Student: The target is a winged helix-turn-helix domain-containing protein from Muribaculaceae, possibly just one domain: MNTDTIGLNAGCVWATLNEADALGTKQLKKIAKIKTEKDLYAALGWLAREGKVNFQESEDGKELIVSLVQ

The starting binder is this nanobody: EVQLLESGGGLVQPGGSLRLSCAASGRTFSIFSMGWFRQAPGKGREFVATIIVIIDKTYYGDSVKGRFTISRDNSKNTAYLQMNSLRAEDTAVYYCAAIRPGHFYYKEEEAYSYWGQGTQVTVSS

How does it sit?

Tutor: The structures, and every gain, loss or tie we discuss, are computational estimates rather than measurements. Numbering runs sequentially along each chain.

In the binder's CDR1, S30 hydrogen-bonds to target D4, and F32 rests against target L8, G11 and C12. In CDR2, I54 and I55 meet at target C12, while K57 and Y59 engage target E19. In CDR3, P101 covers target D4, G7 and L8, and F104, Y105 and Y106 surround target W14. Each candidate carries substitutions in the best binder so far, which we call the template.

Student: Would you keep G102->D, in CDR3, or drop it?

Tutor: Drop it; predicted binding suffers greatly. G102 lies just beside target G7 and W46, and with aspartate no reliable pose emerges. There may be little room for a charged side chain.

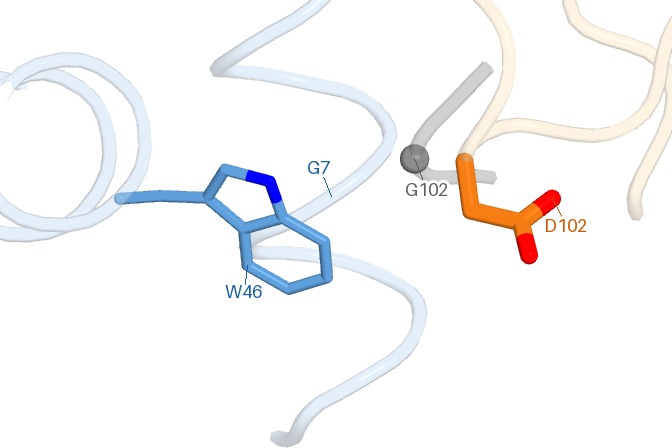
G102->D near target G7 and W46, with the old side chain gray, the new one orange and target residues blue. Each close-up shows one of several predicted models, with close polar atoms joined by dashes; some don't hold up in repeat predictions, and the text doesn't count them.

Student: Does F29->Y in CDR1, together with F104->Y, enhance binding?

Tutor: Yes, predicted binding rises greatly, and this becomes the template. Position 29 only grazes target L8 either way. Y104 retains the ring's contacts with target G11, W14 and L47, and its hydroxyl adds a hydrogen bond to target E50. That bond is a plausible cause, though the substitutions aren't separated.

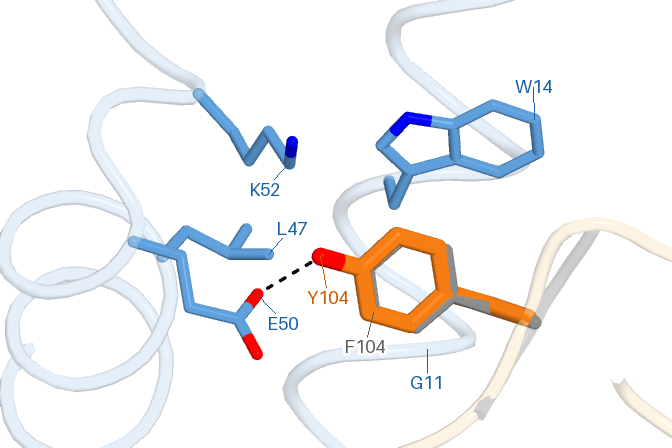
F104->Y with target G11, W14, L47, E50 and K52.

Student: Is Y59->W with Y105->V an improvement on the template?

Tutor: No, a large predicted step backward. W59 loses tyrosine's hydrogen bond to target E19, and the short V105 gives up target W14 and the hydrogen bond to target K52. Y104 gains contact with K52, apparently without compensating. Either substitution could be responsible.

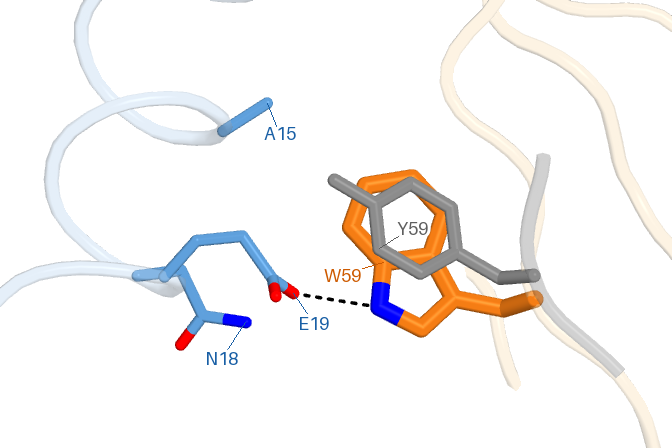
Y59->W with target A15, N18 and E19.

Student: Keep or drop I54->L?

Tutor: Either way; predicted binding hardly shifts, so the template retains I54. Both side chains lie against target L8 and C12, suggesting this hydrophobic patch accepts either branching pattern.

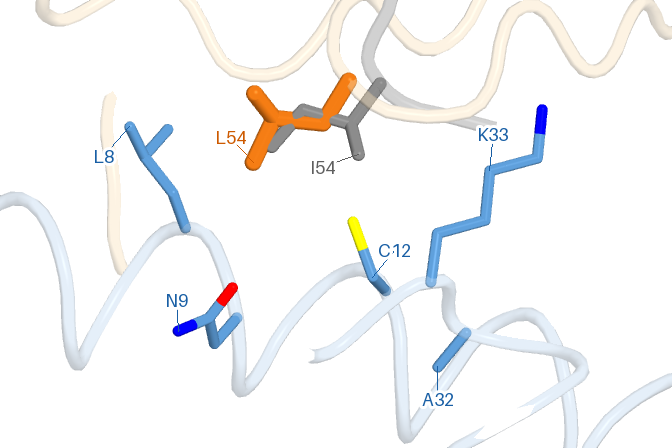
I54->L with target L8, N9, C12, A32 and K33.

Student: Does I52->W in CDR2, with Y104->W, strengthen binding?

Tutor: No, it sharply reduces predicted binding. Binder I52 only skims target C12 and A15, while Y104 is closely engaged. With both tryptophans, the binder has no dependable placement. Crowding at either site, or losing the hydroxyl, could explain it.

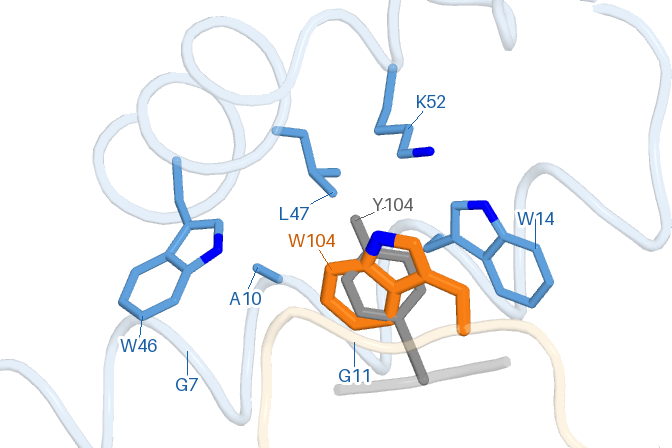
Y104->W with target G7, A10, G11, W14, W46, L47 and K52.

Student: Is Y106->F a step forward?

Tutor: Yes, a predicted improvement, and it joins the template. Both rings lean on target W14, so the contacts don't explain the gain. Perhaps the hydroxyl is an unhelpful polar group there.

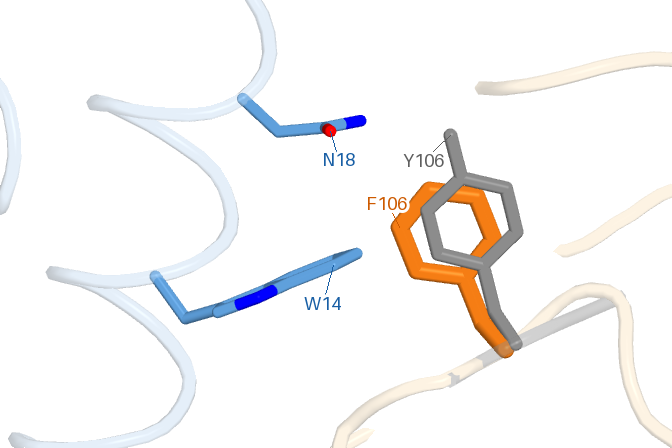
Y106->F beside target W14 and N18.

Student: Would you keep Y29->L combined with G102->D?

Tutor: Drop it; predicted binding falls steeply. Position 29 still just brushes target L8. D102 makes only glancing contact with target W46 and E50, and binder P101 loses target D4. Aspartate is the likelier culprit, given its earlier result alone; its charge may repel E50.

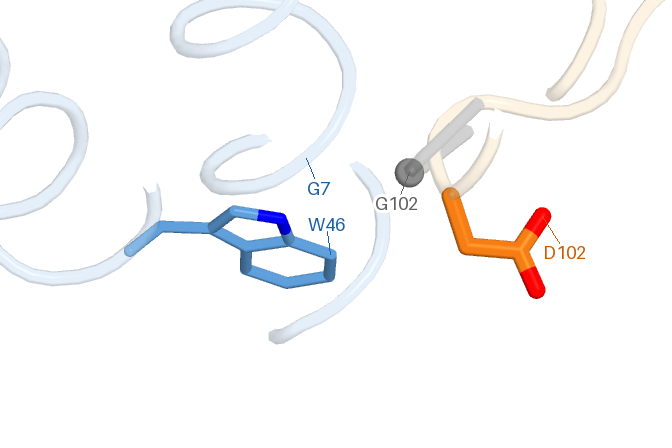
G102->D beside target G7 and W46.

Student: Does P101->S enhance binding?

Tutor: Yes, binding is predicted to improve, and S101 enters the template. Proline offers no hydrogen-bond donor, whereas serine bonds to the backbone of target D4 and L8 while staying snug against both. That seems to outweigh reduced contact with target G7, and binder F32 slipping off L8.

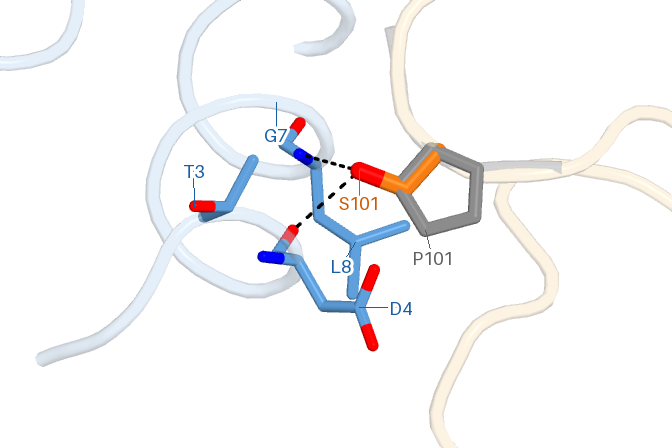
P101->S with target T3, D4, G7 and L8.

Student: Does Y59->G with Y104->L improve on the template?

Tutor: No, it is predicted to be far worse, with no trustworthy pose. Both hydroxyls that bond to target E19 and E50 disappear, along with both rings, so the blame can't be divided.

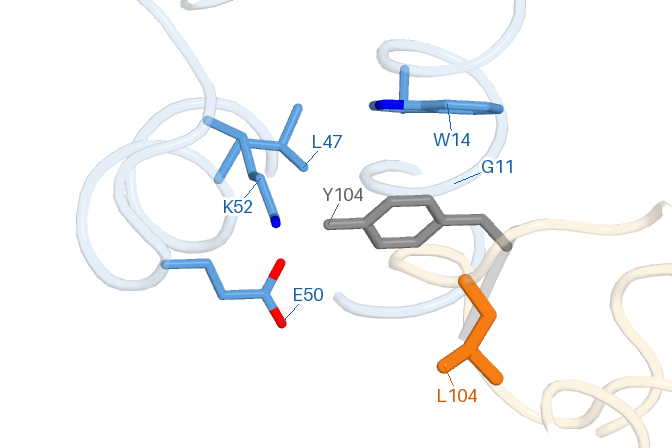
Y104->L laid onto the earlier design's pose, with target G11, W14, L47, E50 and K52.

Student: Keep or drop I31->L in CDR1, paired with Y104->F?

Tutor: Drop it; predicted binding suffers badly. Binder position 31 hardly reaches target L8 either way. F104 sits against target A10, G11, W14 and L47, but loses the bond to E50. This again points to the hydroxyl, although L31 may contribute.

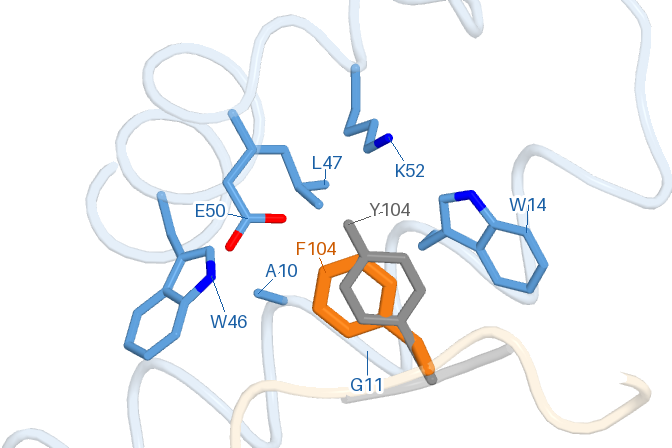
Y104->F with target A10, G11, W14, W46, L47, E50 and K52.

Student: Does Y59->R enhance binding?

Tutor: No, it reduces predicted binding. Arginine replaces the hydrogen bond to target E19 with a salt bridge, and binder K57 draws closer to E19 too. The contacts alone don't explain the decline; perhaps a rigid ring fits better than a flexible charged chain.

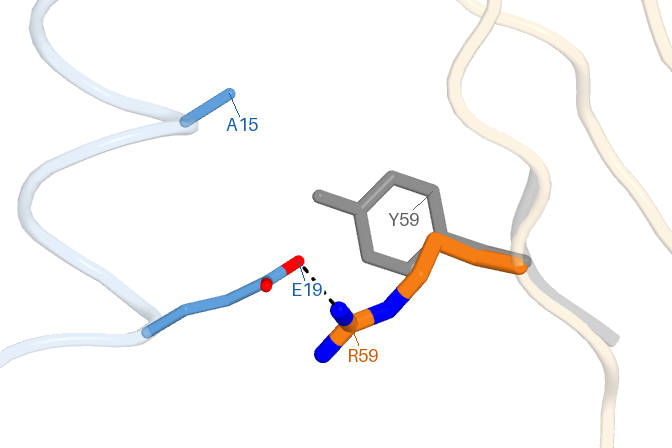
Y59->R with target A15 and E19.

Student: Is F32->M an improvement?

Tutor: No, a large predicted setback. Binder F32 lies against target G11 and C12, and with methionine the pose becomes uncertain. Glycine leaves the helix surface exposed, which may suit a flat ring better.

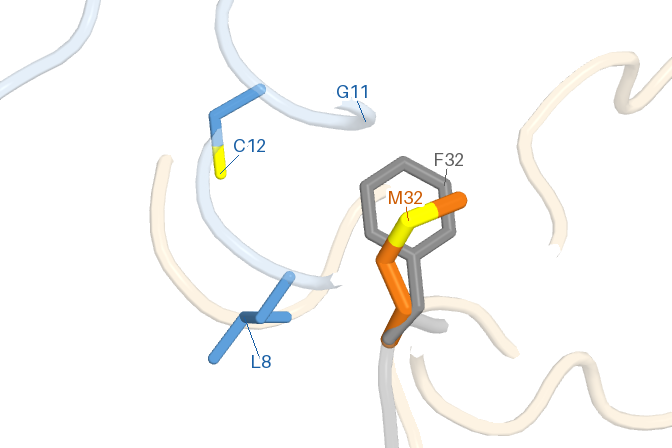
F32->M with target L8, G11 and C12.

Student: Would you keep K57->N?

Tutor: Either way; predicted binding is about equal, and K57 stays. Asparagine gives up the salt bridge and scarcely meets target E19. That bridge seems to add little, perhaps because water competes for both charges.

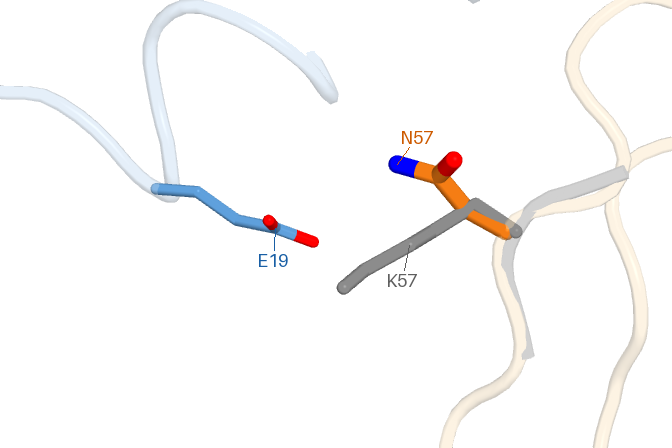
K57->N beside target E19.

Student: Does F32->L with Y59->N strengthen binding?

Tutor: No, predicted binding drops sharply, and no convincing complex forms. The ring over target G11 and C12 goes, as does the tyrosine at target E19. Single substitutions hurt at both positions, so both may contribute.

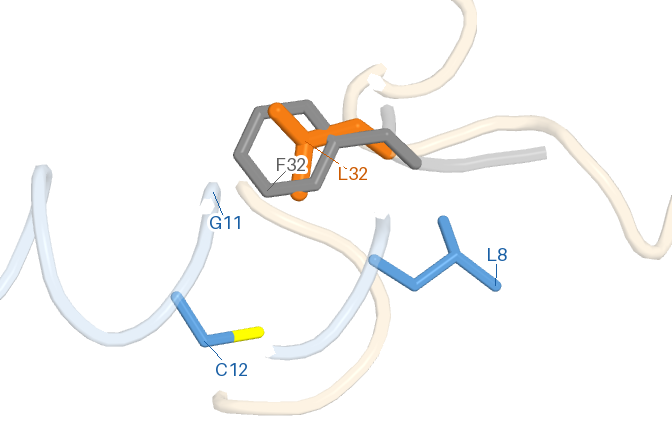
F32->L with target L8, G11 and C12.

Student: Is I54->K with Y104->I an advance?

Tutor: No, it is modelled as much worse, without a reliable pose. Lysine brings charge to the hydrophobic patch at target L8 and C12, while isoleucine can't hydrogen-bond to target E50. Either might be enough.

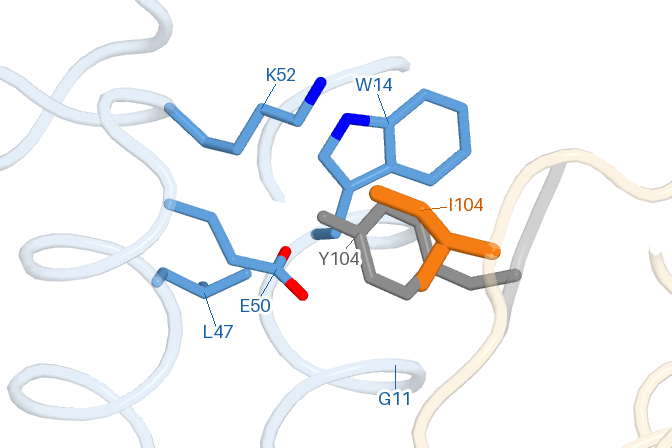
Y104->I with target G11, W14, L47, E50 and K52.

Student: Keep or drop Y104->T?

Tutor: Drop it; predicted binding falls greatly, and the placement is uncertain. This isolates position 104. Threonine has a hydroxyl but is probably too short to cover target G11, W14 and L47 and reach E50.

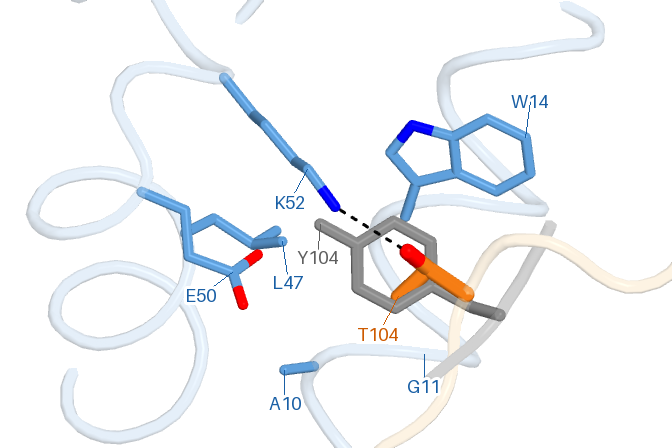
Y104->T with target A10, G11, W14, L47, E50 and K52.

Student: Does G102->W with F106->L enhance binding?

Tutor: No, it greatly reduces predicted binding. W102 gains contact with target G11, W14, W46 and L47, but L106 no longer holds W14. Elsewhere, binder F32 and K57 gain contact, while I54 leaves target L8 and Y59 leaves target E19. The tryptophan may displace the binder, though L106 could also be responsible.

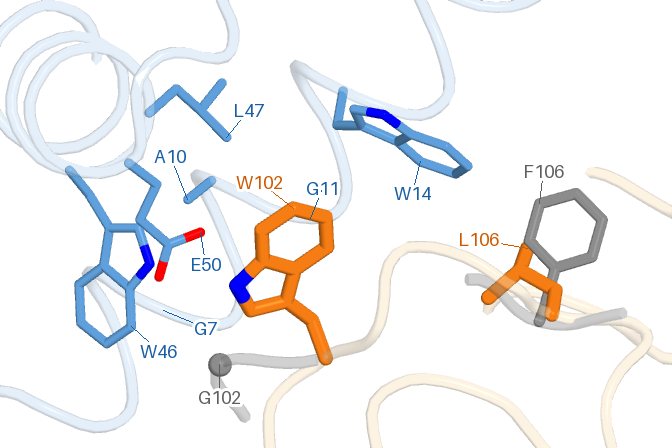
G102->W and F106->L with target G7, A10, G11, W14, W46, L47 and E50.

Student: Which design comes out best overall?

Tutor: The one carrying F29->Y, P101->S, F104->Y and Y106->F. It has a confidently modelled interface and is predicted to bind far better than the start: EVQLLESGGGLVQPGGSLRLSCAASGRTYSIFSMGWFRQAPGKGREFVATIIVIIDKTYYGDSVKGRFTISRDNSKNTAYLQMNSLRAEDTAVYYCAAIRSGHYYFKEEEAYSYWGQGTQVTVSS

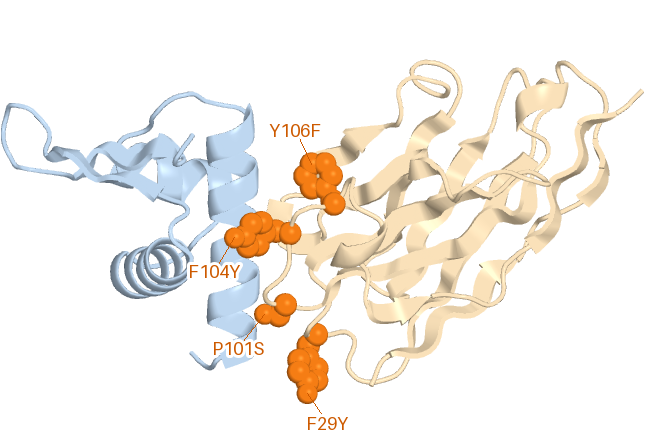
The final complex, with the target pale blue, the binder pale orange and side chains that differ from the start as orange spheres.

Student: What does this target want from a binder?

Tutor: The predictions favor rings against its helices, with well-placed hydroxyls. On the binder, that means tyrosine at 104, covering target G11, W14 and L47 and bonding to E50; phenylalanine at 32 over target G11 and C12; and phenylalanine at 106 against target W14. They also favor serine at 101 for the target's backbone, and tyrosine at 59 for target E19.

Binder position 54 accepts isoleucine or leucine, and the salt bridge from 57 looks dispensable. Y105 is worth retaining, though it is never changed alone, and I55 is untested. The predictions argue against replacing G102 with something acidic or bulky, or trading the rings at 32, 59 and 104 for non-aromatic side chains, even when a salt bridge results.